Interviewer: The target is the sensory transduction regulator from Nostoc.

Target sequence: MTIHFIMTALLEAGWRSTLTDDYWLLIPVEEGHRAFFISFYCQEEHKMLSAKGNIPVYVPEEKESVILEFINYANYRIPVGNLELDINSKQVYFKIGMFFENIQLNPQLVHNIAQEVCQGVQDFWLSIPSILEDEMAIEDAFQKANLN

Starting minibinder: SPEELEKELDELQDEFGDLFVKLLRAAIKANDDEAIKKVVQTYLEGWKSYVEIKHAIRELASQ

A model of the two together, with the target as the first chain:
Amino acid sequence: MTIHFIMTALLEAGWRSTLTDDYWLLIPVEEGHRAFFISFYCQEEHKMLSAKGNIPVYVPEEKESVILEFINYANYRIPVGNLELDINSKQVYFKIGMFFENIQLNPQLVHNIAQEVCQGVQDFWLSIPSILEDEMAIEDAFQKANLN
Amino acid sequence: SPEELEKELDELQDEFGDLFVKLLRAAIKANDDEAIKKVVQTYLEGWKSYVEIKHAIRELASQ
Repeated sequence: MTIHFIMTALLEAGWRSTLTDDYWLLIPVEEGHRAFFISFYCQEEHKMLSAKGNIPVYVPEEKESVILEFINYANYRIPVGNLELDINSKQVYFKIGMFFENIQLNPQLVHNIAQEVCQGVQDFWLSIPSILEDEMAIEDAFQKANLN
Repeated sequence: SPEELEKELDELQDEFGDLFVKLLRAAIKANDDEAIKKVVQTYLEGWKSYVEIKHAIRELASQ
């Protein structure tokens, strides 16, 4: 039920979304030469939703510790959302989660979450390859993200 | 040879990310929801497979 409300709200806000067989919403995003996806997942029992977008760059095992250091550095400094390294795909995601217990979800809130996840992915889009390929210092990689 | 296999795998993993971006853009432009889902599913499964293959190569090299 809640996932279908979220899907309708995304459509009304101009987002494309497709419900997967595993009951999460796939939002494809194209911005210039970039393409990625955002997933919305809802745990109805706990009144929790999360949305996360991928940065489609593989993080090799030997680079995991520097990427995790960057993630911690960035998460301390960003006010909303968080970066995380997905242990299954070895990709960095930008995630926003919230509880909606005793709150009525509305389309504007759903749109704002999708927008902020989209922005977070794009803000850090170049930071991850800069650390991996160019061996950029994590502080400089973070400043690259802040130059919106 | 194990070192050469890992290098080739790493190169394929980098190319797979670039391919994903191109394929997803094409599926979006085609306005094809099933293609979009398949590109994303294939990408996620492909990364999992590469991680598993890399682990297997390292296991064999350590014997």

All structures and outcomes here are model predictions, and experiments might show different effects on binding.

What does R25H/W47Q do to the binder?

Designer: It comes out behind the starting design in the prediction. The binder's Arg25, on helix 1, forms a salt bridge with the target's Glu30 and rests against His33 and Ala35. Trp47, on helix 2, covers the target's Tyr58 and Ser89. The mutant has no reliable placement on the target. Histidine is short and mostly uncharged, and glutamine lacks tryptophan's broad ring, so either could be responsible.

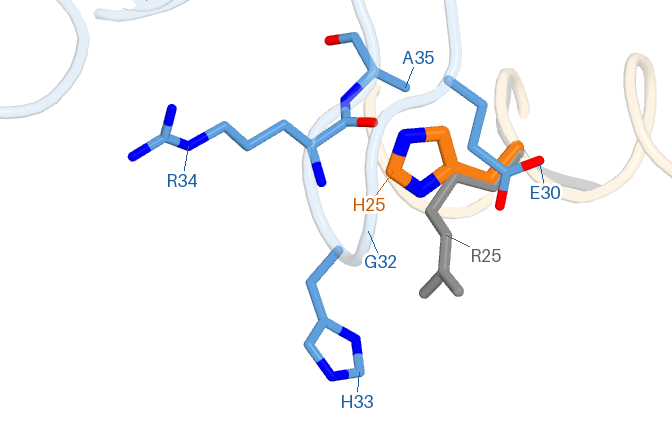
R25H, overlaid on the earlier pose near Glu30, His33 and Ala35, with the old side chain gray, the new one orange and target residues blue. The close-ups each come from a single predicted structure, whose polar contacts are dashed; some don't hold up in repeat predictions, and the text doesn't count them.

Interviewer: And L24K/D33A?

Designer: That pair is computed to be unfavorable, with no dependable pose. Leu24 on helix 1 sits against the target's Ala35 and Phe36, a nonpolar contact where lysine would bring a charge. Asp33 on helix 2 pairs with the target's Arg16, which alanine cannot do. The two effects can't be separated.

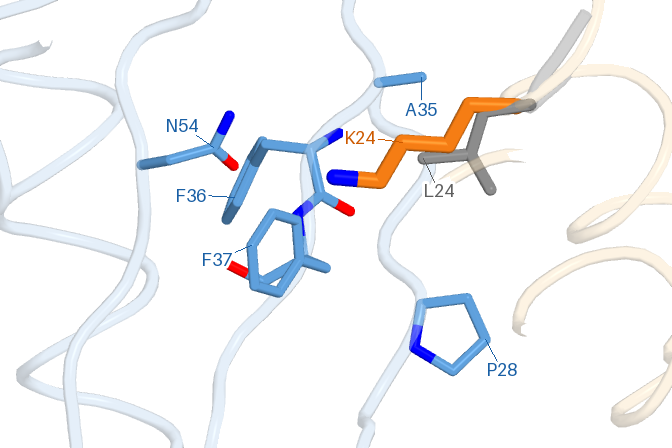
L24K, overlaid on the earlier pose near the target's Ala35 and Phe36.

Interviewer: How does R25Q/I28F fare?

Designer: The prediction puts it behind, and its position on the target is uncertain. Glutamine can hydrogen-bond but gives up the charge that pairs with the target's Glu30. Ile28, late in helix 1, touches the target's Pro28, where a rigid phenyl ring may fit poorly.

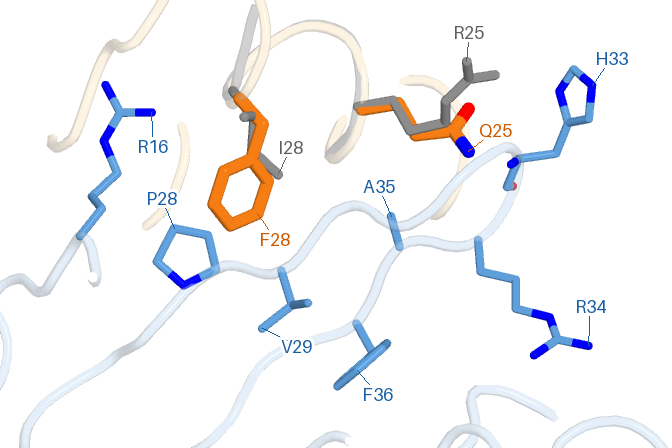
R25Q/I28F, overlaid on the earlier pose near the target's Pro28, His33 and Ala35.

Interviewer: What about Q13R/I28L?

Designer: It also comes out behind, without a clear binding mode. Gln13 on helix 1 lies against the target's Tyr58, and arginine adds length and charge there. Leucine is as large as isoleucine but branches farther from the backbone, which could alter the fit to the target's Pro28. Either may be the cause.

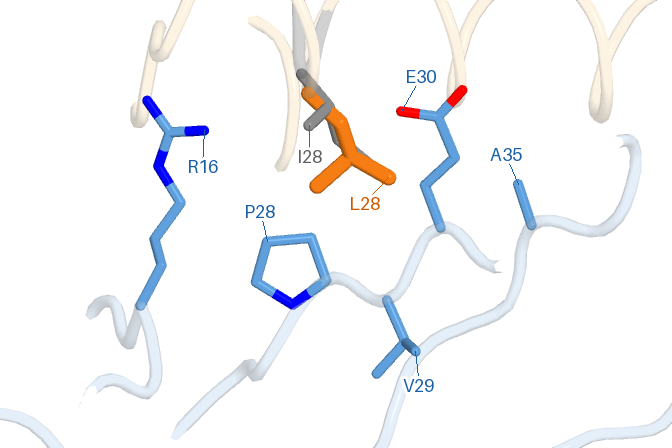
I28L, overlaid on the earlier pose near the target's Arg16, Pro28 and Glu30.

Interviewer: What happens with F20V alone?

Designer: F20V is computed to be unfavorable. Phe20, in the middle of helix 1, lays its ring against the target's Pro56, and aromatic rings pair well with proline. With valine the complex is no longer convincingly predicted. I infer that this position needs reach or a flat face as well as hydrophobicity.

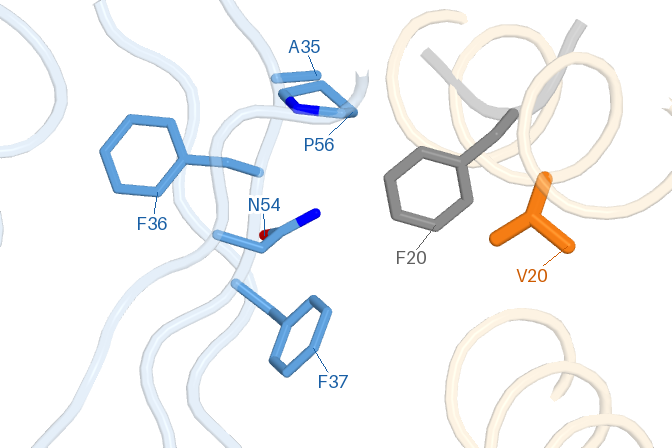
F20V beside the target's Phe37, Asn54 and Pro56.

Interviewer: Where does R25E/D33E land?

Designer: Behind the incumbent in the prediction, and with no settled pose. Glutamate at 25 would face the target's Glu30, turning attraction into likely repulsion. Glutamate at 33 keeps the charge that suits the target's Arg16 but lengthens the side chain. The reversal is the more obvious suspect, though it isn't isolated.

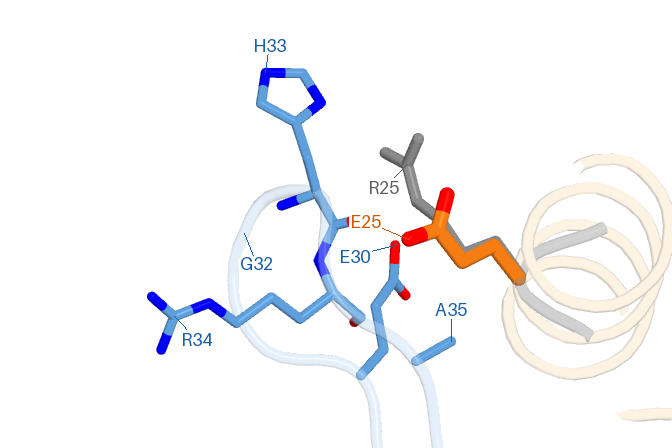
R25E, overlaid on the earlier pose near the target's Glu30, His33 and Arg34.

Interviewer: And I36M?

Designer: It is computed to be unfavorable, leaving the binder's placement in doubt. Ile36, early in helix 2, nestles against the target's Arg16 and Pro28. Methionine is also nonpolar but is longer and more flexible, so the compact, branched shape probably matters.

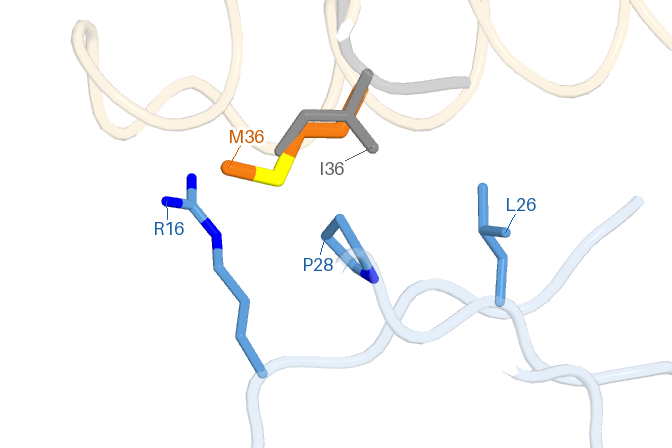
I36M beside the target's Arg16, Leu26 and Pro28.

Interviewer: What comes of Q13K/F20M?

Designer: This mutant comes out behind in the prediction and has no trustworthy pose. Lysine puts a long, charged chain by the target's Tyr58, while methionine removes the ring that meets Pro56. That agrees with F20V in suggesting the ring is useful, but the lysine could contribute too.

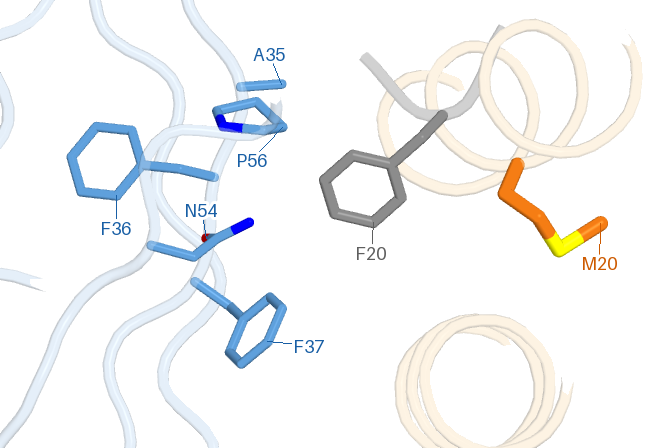
F20M beside the target's Phe36, Phe37 and Pro56.

Interviewer: How about R25Y/K29R?

Designer: Together they are computed to be unfavorable, and no definite pose emerges. Tyrosine cannot replace the salt bridge from Arg25 to the target's Glu30. Lys29, a helical turn along, only grazes that glutamate, and arginine keeps its charge. The pair says little about either mutation individually.

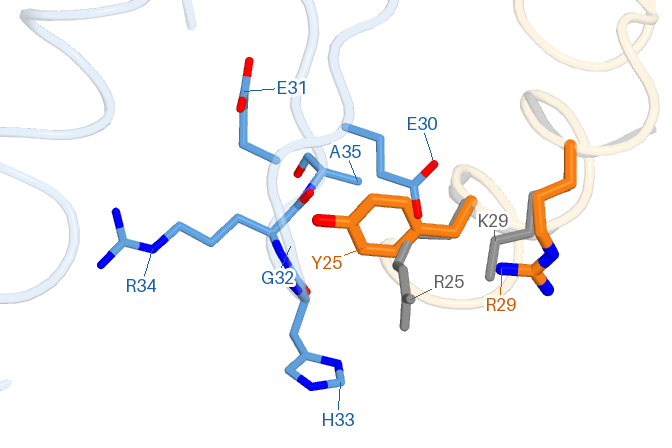
R25Y/K29R, overlaid on the earlier pose near the target's Glu30, Glu31 and His33.

Interviewer: And I28L/V40A?

Designer: The prediction has it behind, again with an uncertain pose. Val40 on helix 2 contacts the target's Leu26 and Phe37, and alanine would probably leave a gap over those nonpolar strand residues. Leucine again reshapes the contact with the target's Pro28, so I can't blame alanine alone.

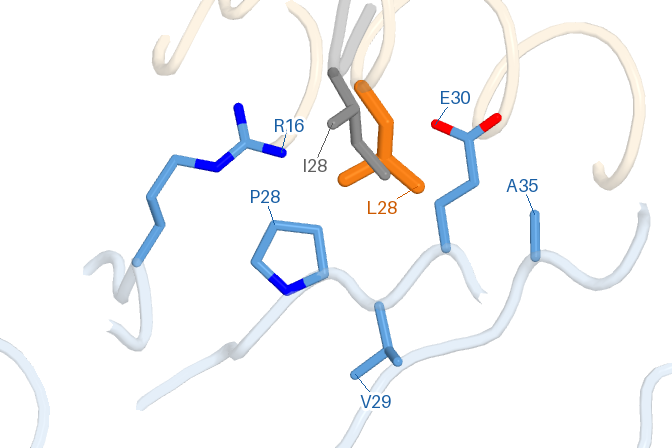
I28L beside the target's Pro28, Val29 and Glu30.

Interviewer: What is the result for I28Y/K37E?

Designer: It is computed to be unfavorable, and the binder finds no clear seat. Tyrosine could crowd the target's Pro28. Lys37 on helix 2 leans on the target's Thr18, and glutamate shortens that side chain and reverses its charge. Both are plausible costs.

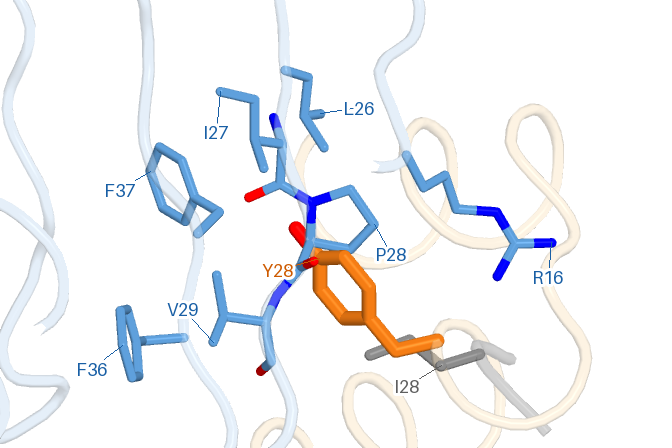
I28Y, overlaid on the earlier pose near the target's Leu26, Pro28 and Phe36.

Interviewer: What does R25Y do by itself?

Designer: It comes out behind in the prediction, with no reliable pose, so tyrosine is enough to explain the result for R25Y/K29R. Histidine, glutamine, glutamate and tyrosine all lack the long, positive side chain that reaches the target's Glu30. That is a likely common thread, although only tyrosine is tested alone.

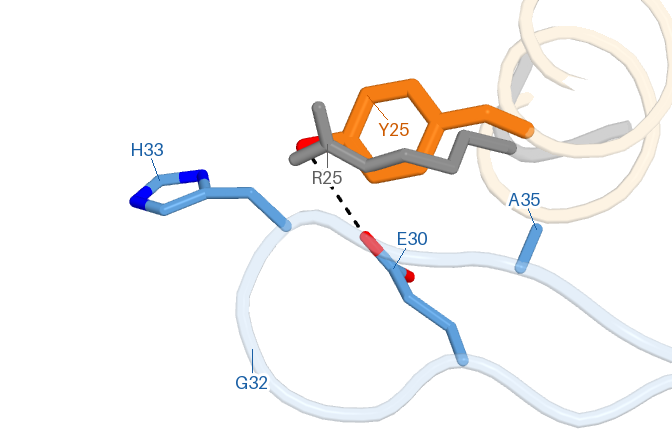
R25Y beside the target's Glu30, Gly32, His33 and Ala35.

Interviewer: And Q13A?

Designer: Q13A is computed to be favorable, and this mutant becomes the incumbent. Alanine still touches the target's Tyr58, and helix 2 adjusts. The binder's Lys37 gains contact with the target's Leu26, and Val51 with Ser89. The binder's Trp47 leaves Ser89 and hydrogen-bonds to the target's Gln91, while the binder's Tyr43 loses its packing against that glutamine. A small, helix-favoring residue may let the binder settle more comfortably, which would also fit the earlier mutants with arginine or lysine here.

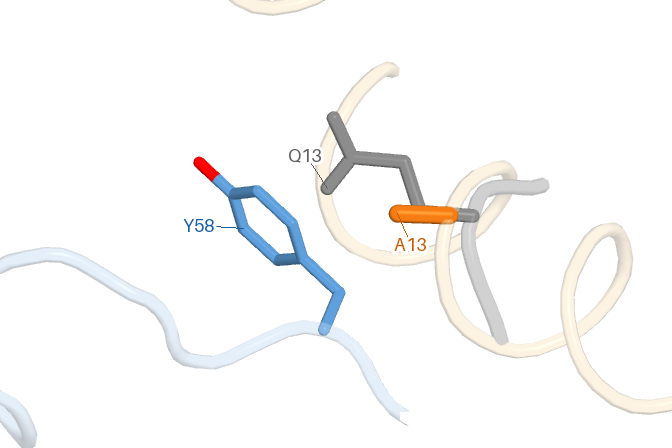
Q13A beside the target's Tyr58.

Interviewer: With Ala13 in place, what does I28N do?

Designer: It comes out far behind in the prediction. In the incumbent, Ile28 packs against the target's Pro28 and Glu30, and with asparagine the pose becomes unreliable. A polar amide is probably a poor cover for proline. Leucine, phenylalanine and tyrosine also appear in losing mutants, so shape may count too, though each has a second mutation alongside.

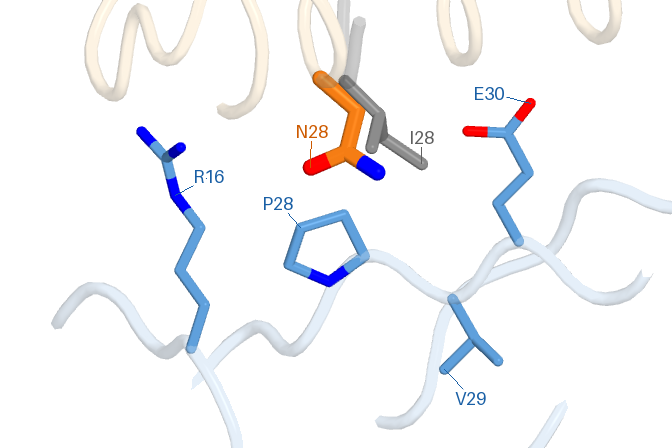
I28N beside the target's Arg16, Pro28 and Glu30.

Interviewer: And I36R?

Designer: That is computed to be strongly unfavorable, with no credible pose. It replaces the nonpolar contact with the target's Arg16 and Pro28 by a long chain whose charge could repel Arg16. Since neutral methionine also loses here, poor shape may be part of the problem.

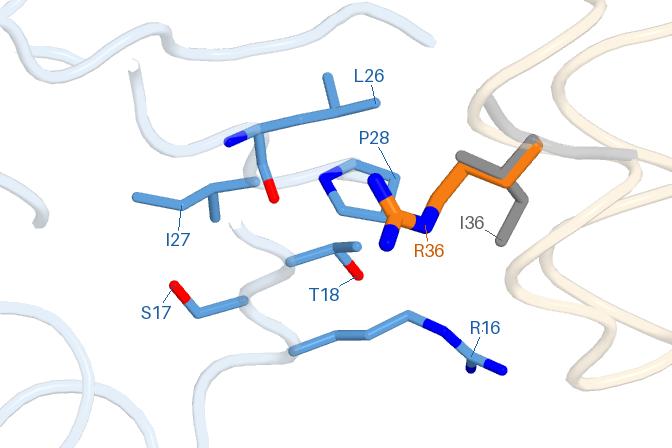
I36R, overlaid on the earlier pose near the target's Arg16, Thr18 and Pro28.

Interviewer: How does D14R/K29R compare?

Designer: It comes out ahead in the prediction, and both mutations join the incumbent. Asp14 on helix 1 has no consistent partner, whereas Arg14 reaches the target's Glu133. Where Lys29 only brushes the target's Glu30, Arg29 lies against it and forms a salt bridge. The binder's Ile36 also picks up the target's Leu26. Added positive charge plausibly suits these acidic sites, but neither arginine can claim the gain alone.

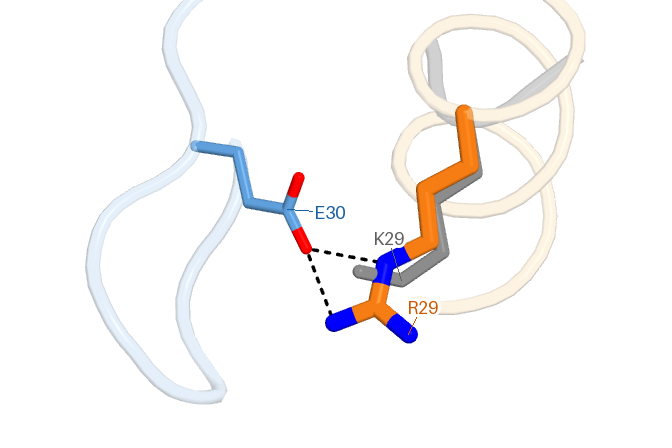
K29R beside the target's Glu30.

Interviewer: What about Y43F?

Designer: It comes out about level in the prediction, so the incumbent keeps tyrosine. Tyr43 on helix 2 touches the target's Phe37 and Pro56 and hydrogen-bonds to Gln91. Phenylalanine lacks the hydroxyl and holds no lasting contact. The binder's Ile36 and Lys37 also lose the target's Leu26, while the binder's Val51 gains the target's Lys90. The contacts don't explain why these losses cost so little.

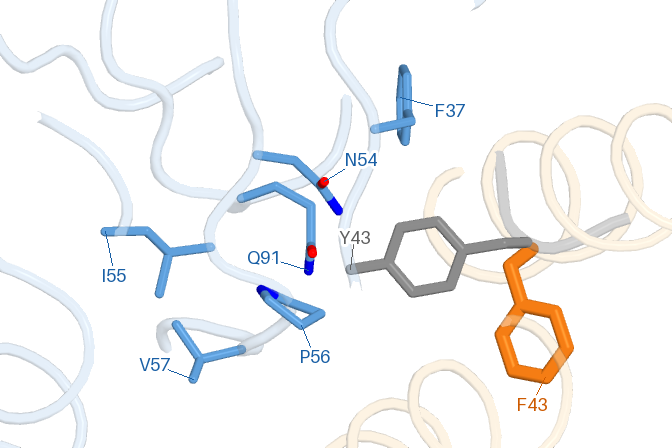
Y43F beside the target's Phe37, Pro56 and Gln91.

Interviewer: And K7E/G17V?

Designer: The pair is computed to be favorable and is carried forward. Position 7 on helix 1 has no steady partner as lysine or glutamate. Gly17 hardly reaches the target's Pro56, but valine packs against Pro56, Val57 and Tyr58. The binder's Arg14 and Asp10 now lie against that tyrosine too, with Asp10 hydrogen-bonding to it and no longer close to the like charge of the target's Glu62. The binder's Val21 gives up the target's Arg34 and Ala35. Valine filling an empty space is the natural inference, though an indirect effect of Glu7 remains possible.

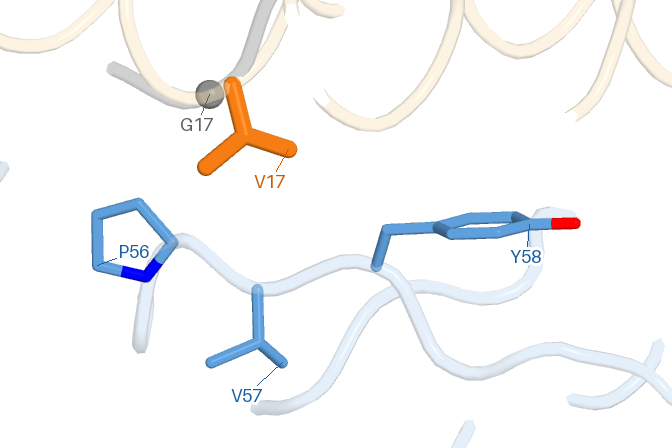
G17V beside the target's Pro56, Val57 and Tyr58.

Interviewer: What does I53T do?

Designer: It is computed to be roughly neutral, and the incumbent stays. Position 53 on helix 2 makes no sustained contact with the target as isoleucine or threonine, which probably explains why a smaller, more polar side chain matters little.

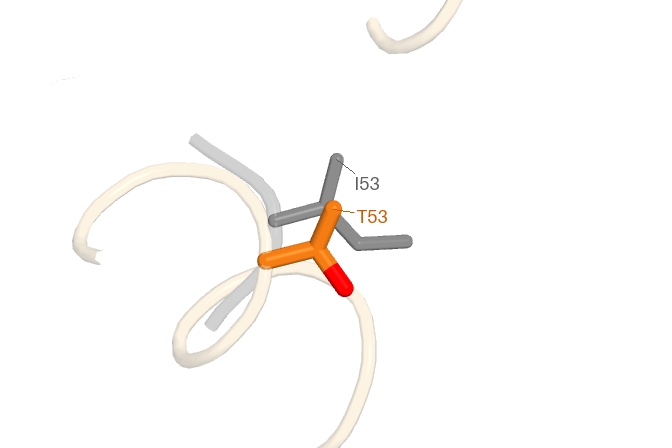
I53T, with no target residue near enough to be drawn.

Interviewer: Which design is best overall?

Designer: The one carrying K7E/Q13A/D14R/G17V/K29R. It comes out far ahead of the start in the prediction, and its interface is modelled with confidence.

Final sequence: SPEELEEELDELAREFVDLFVKLLRAAIRANDDEAIKKVVQTYLEGWKSYVEIKHAIRELASQ

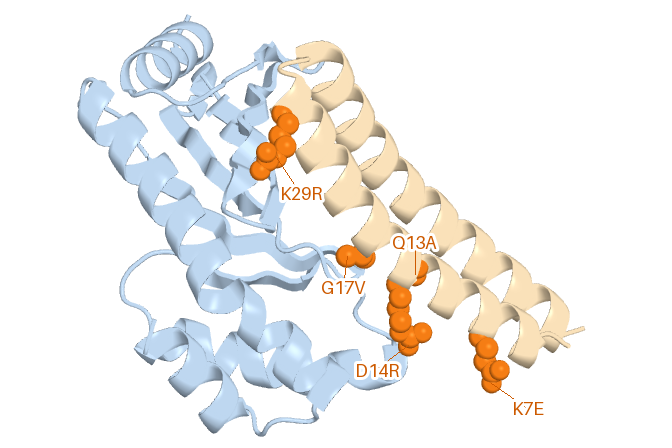
The final complex, with the target pale blue, the binder pale orange and the side chains that differ from the start as orange spheres.

Interviewer: So what does this target want from a binder?

Designer: The predictions favor close nonpolar packing with matched charges around it. At the target's Pro56 to Tyr58 loop, they favor a small residue at binder position 13, valine at 17 and an aromatic ring at 20, with Asp10, Arg14, Trp47 and Tyr50 also gathered around the target's Tyr58. Over the target's strands, they favor branched hydrophobic residues: Ile28 and Ile36 at Pro28, and, on weaker evidence, Leu24 at Ala35 and Phe36, and Val40 at Leu26 and Phe37.

For charge, the favored design sets Arg25 and Arg29 against the target's Glu30, Asp33 against its Arg16, and Arg58 against its Glu61, though that last pairing is untested. Binder positions 43 and 53 tolerate the modest substitutions tried. The predictions argue against losing the arginine at 25, shrinking the ring at 20, putting a polar residue at 28, or placing a long, flexible side chain at 36.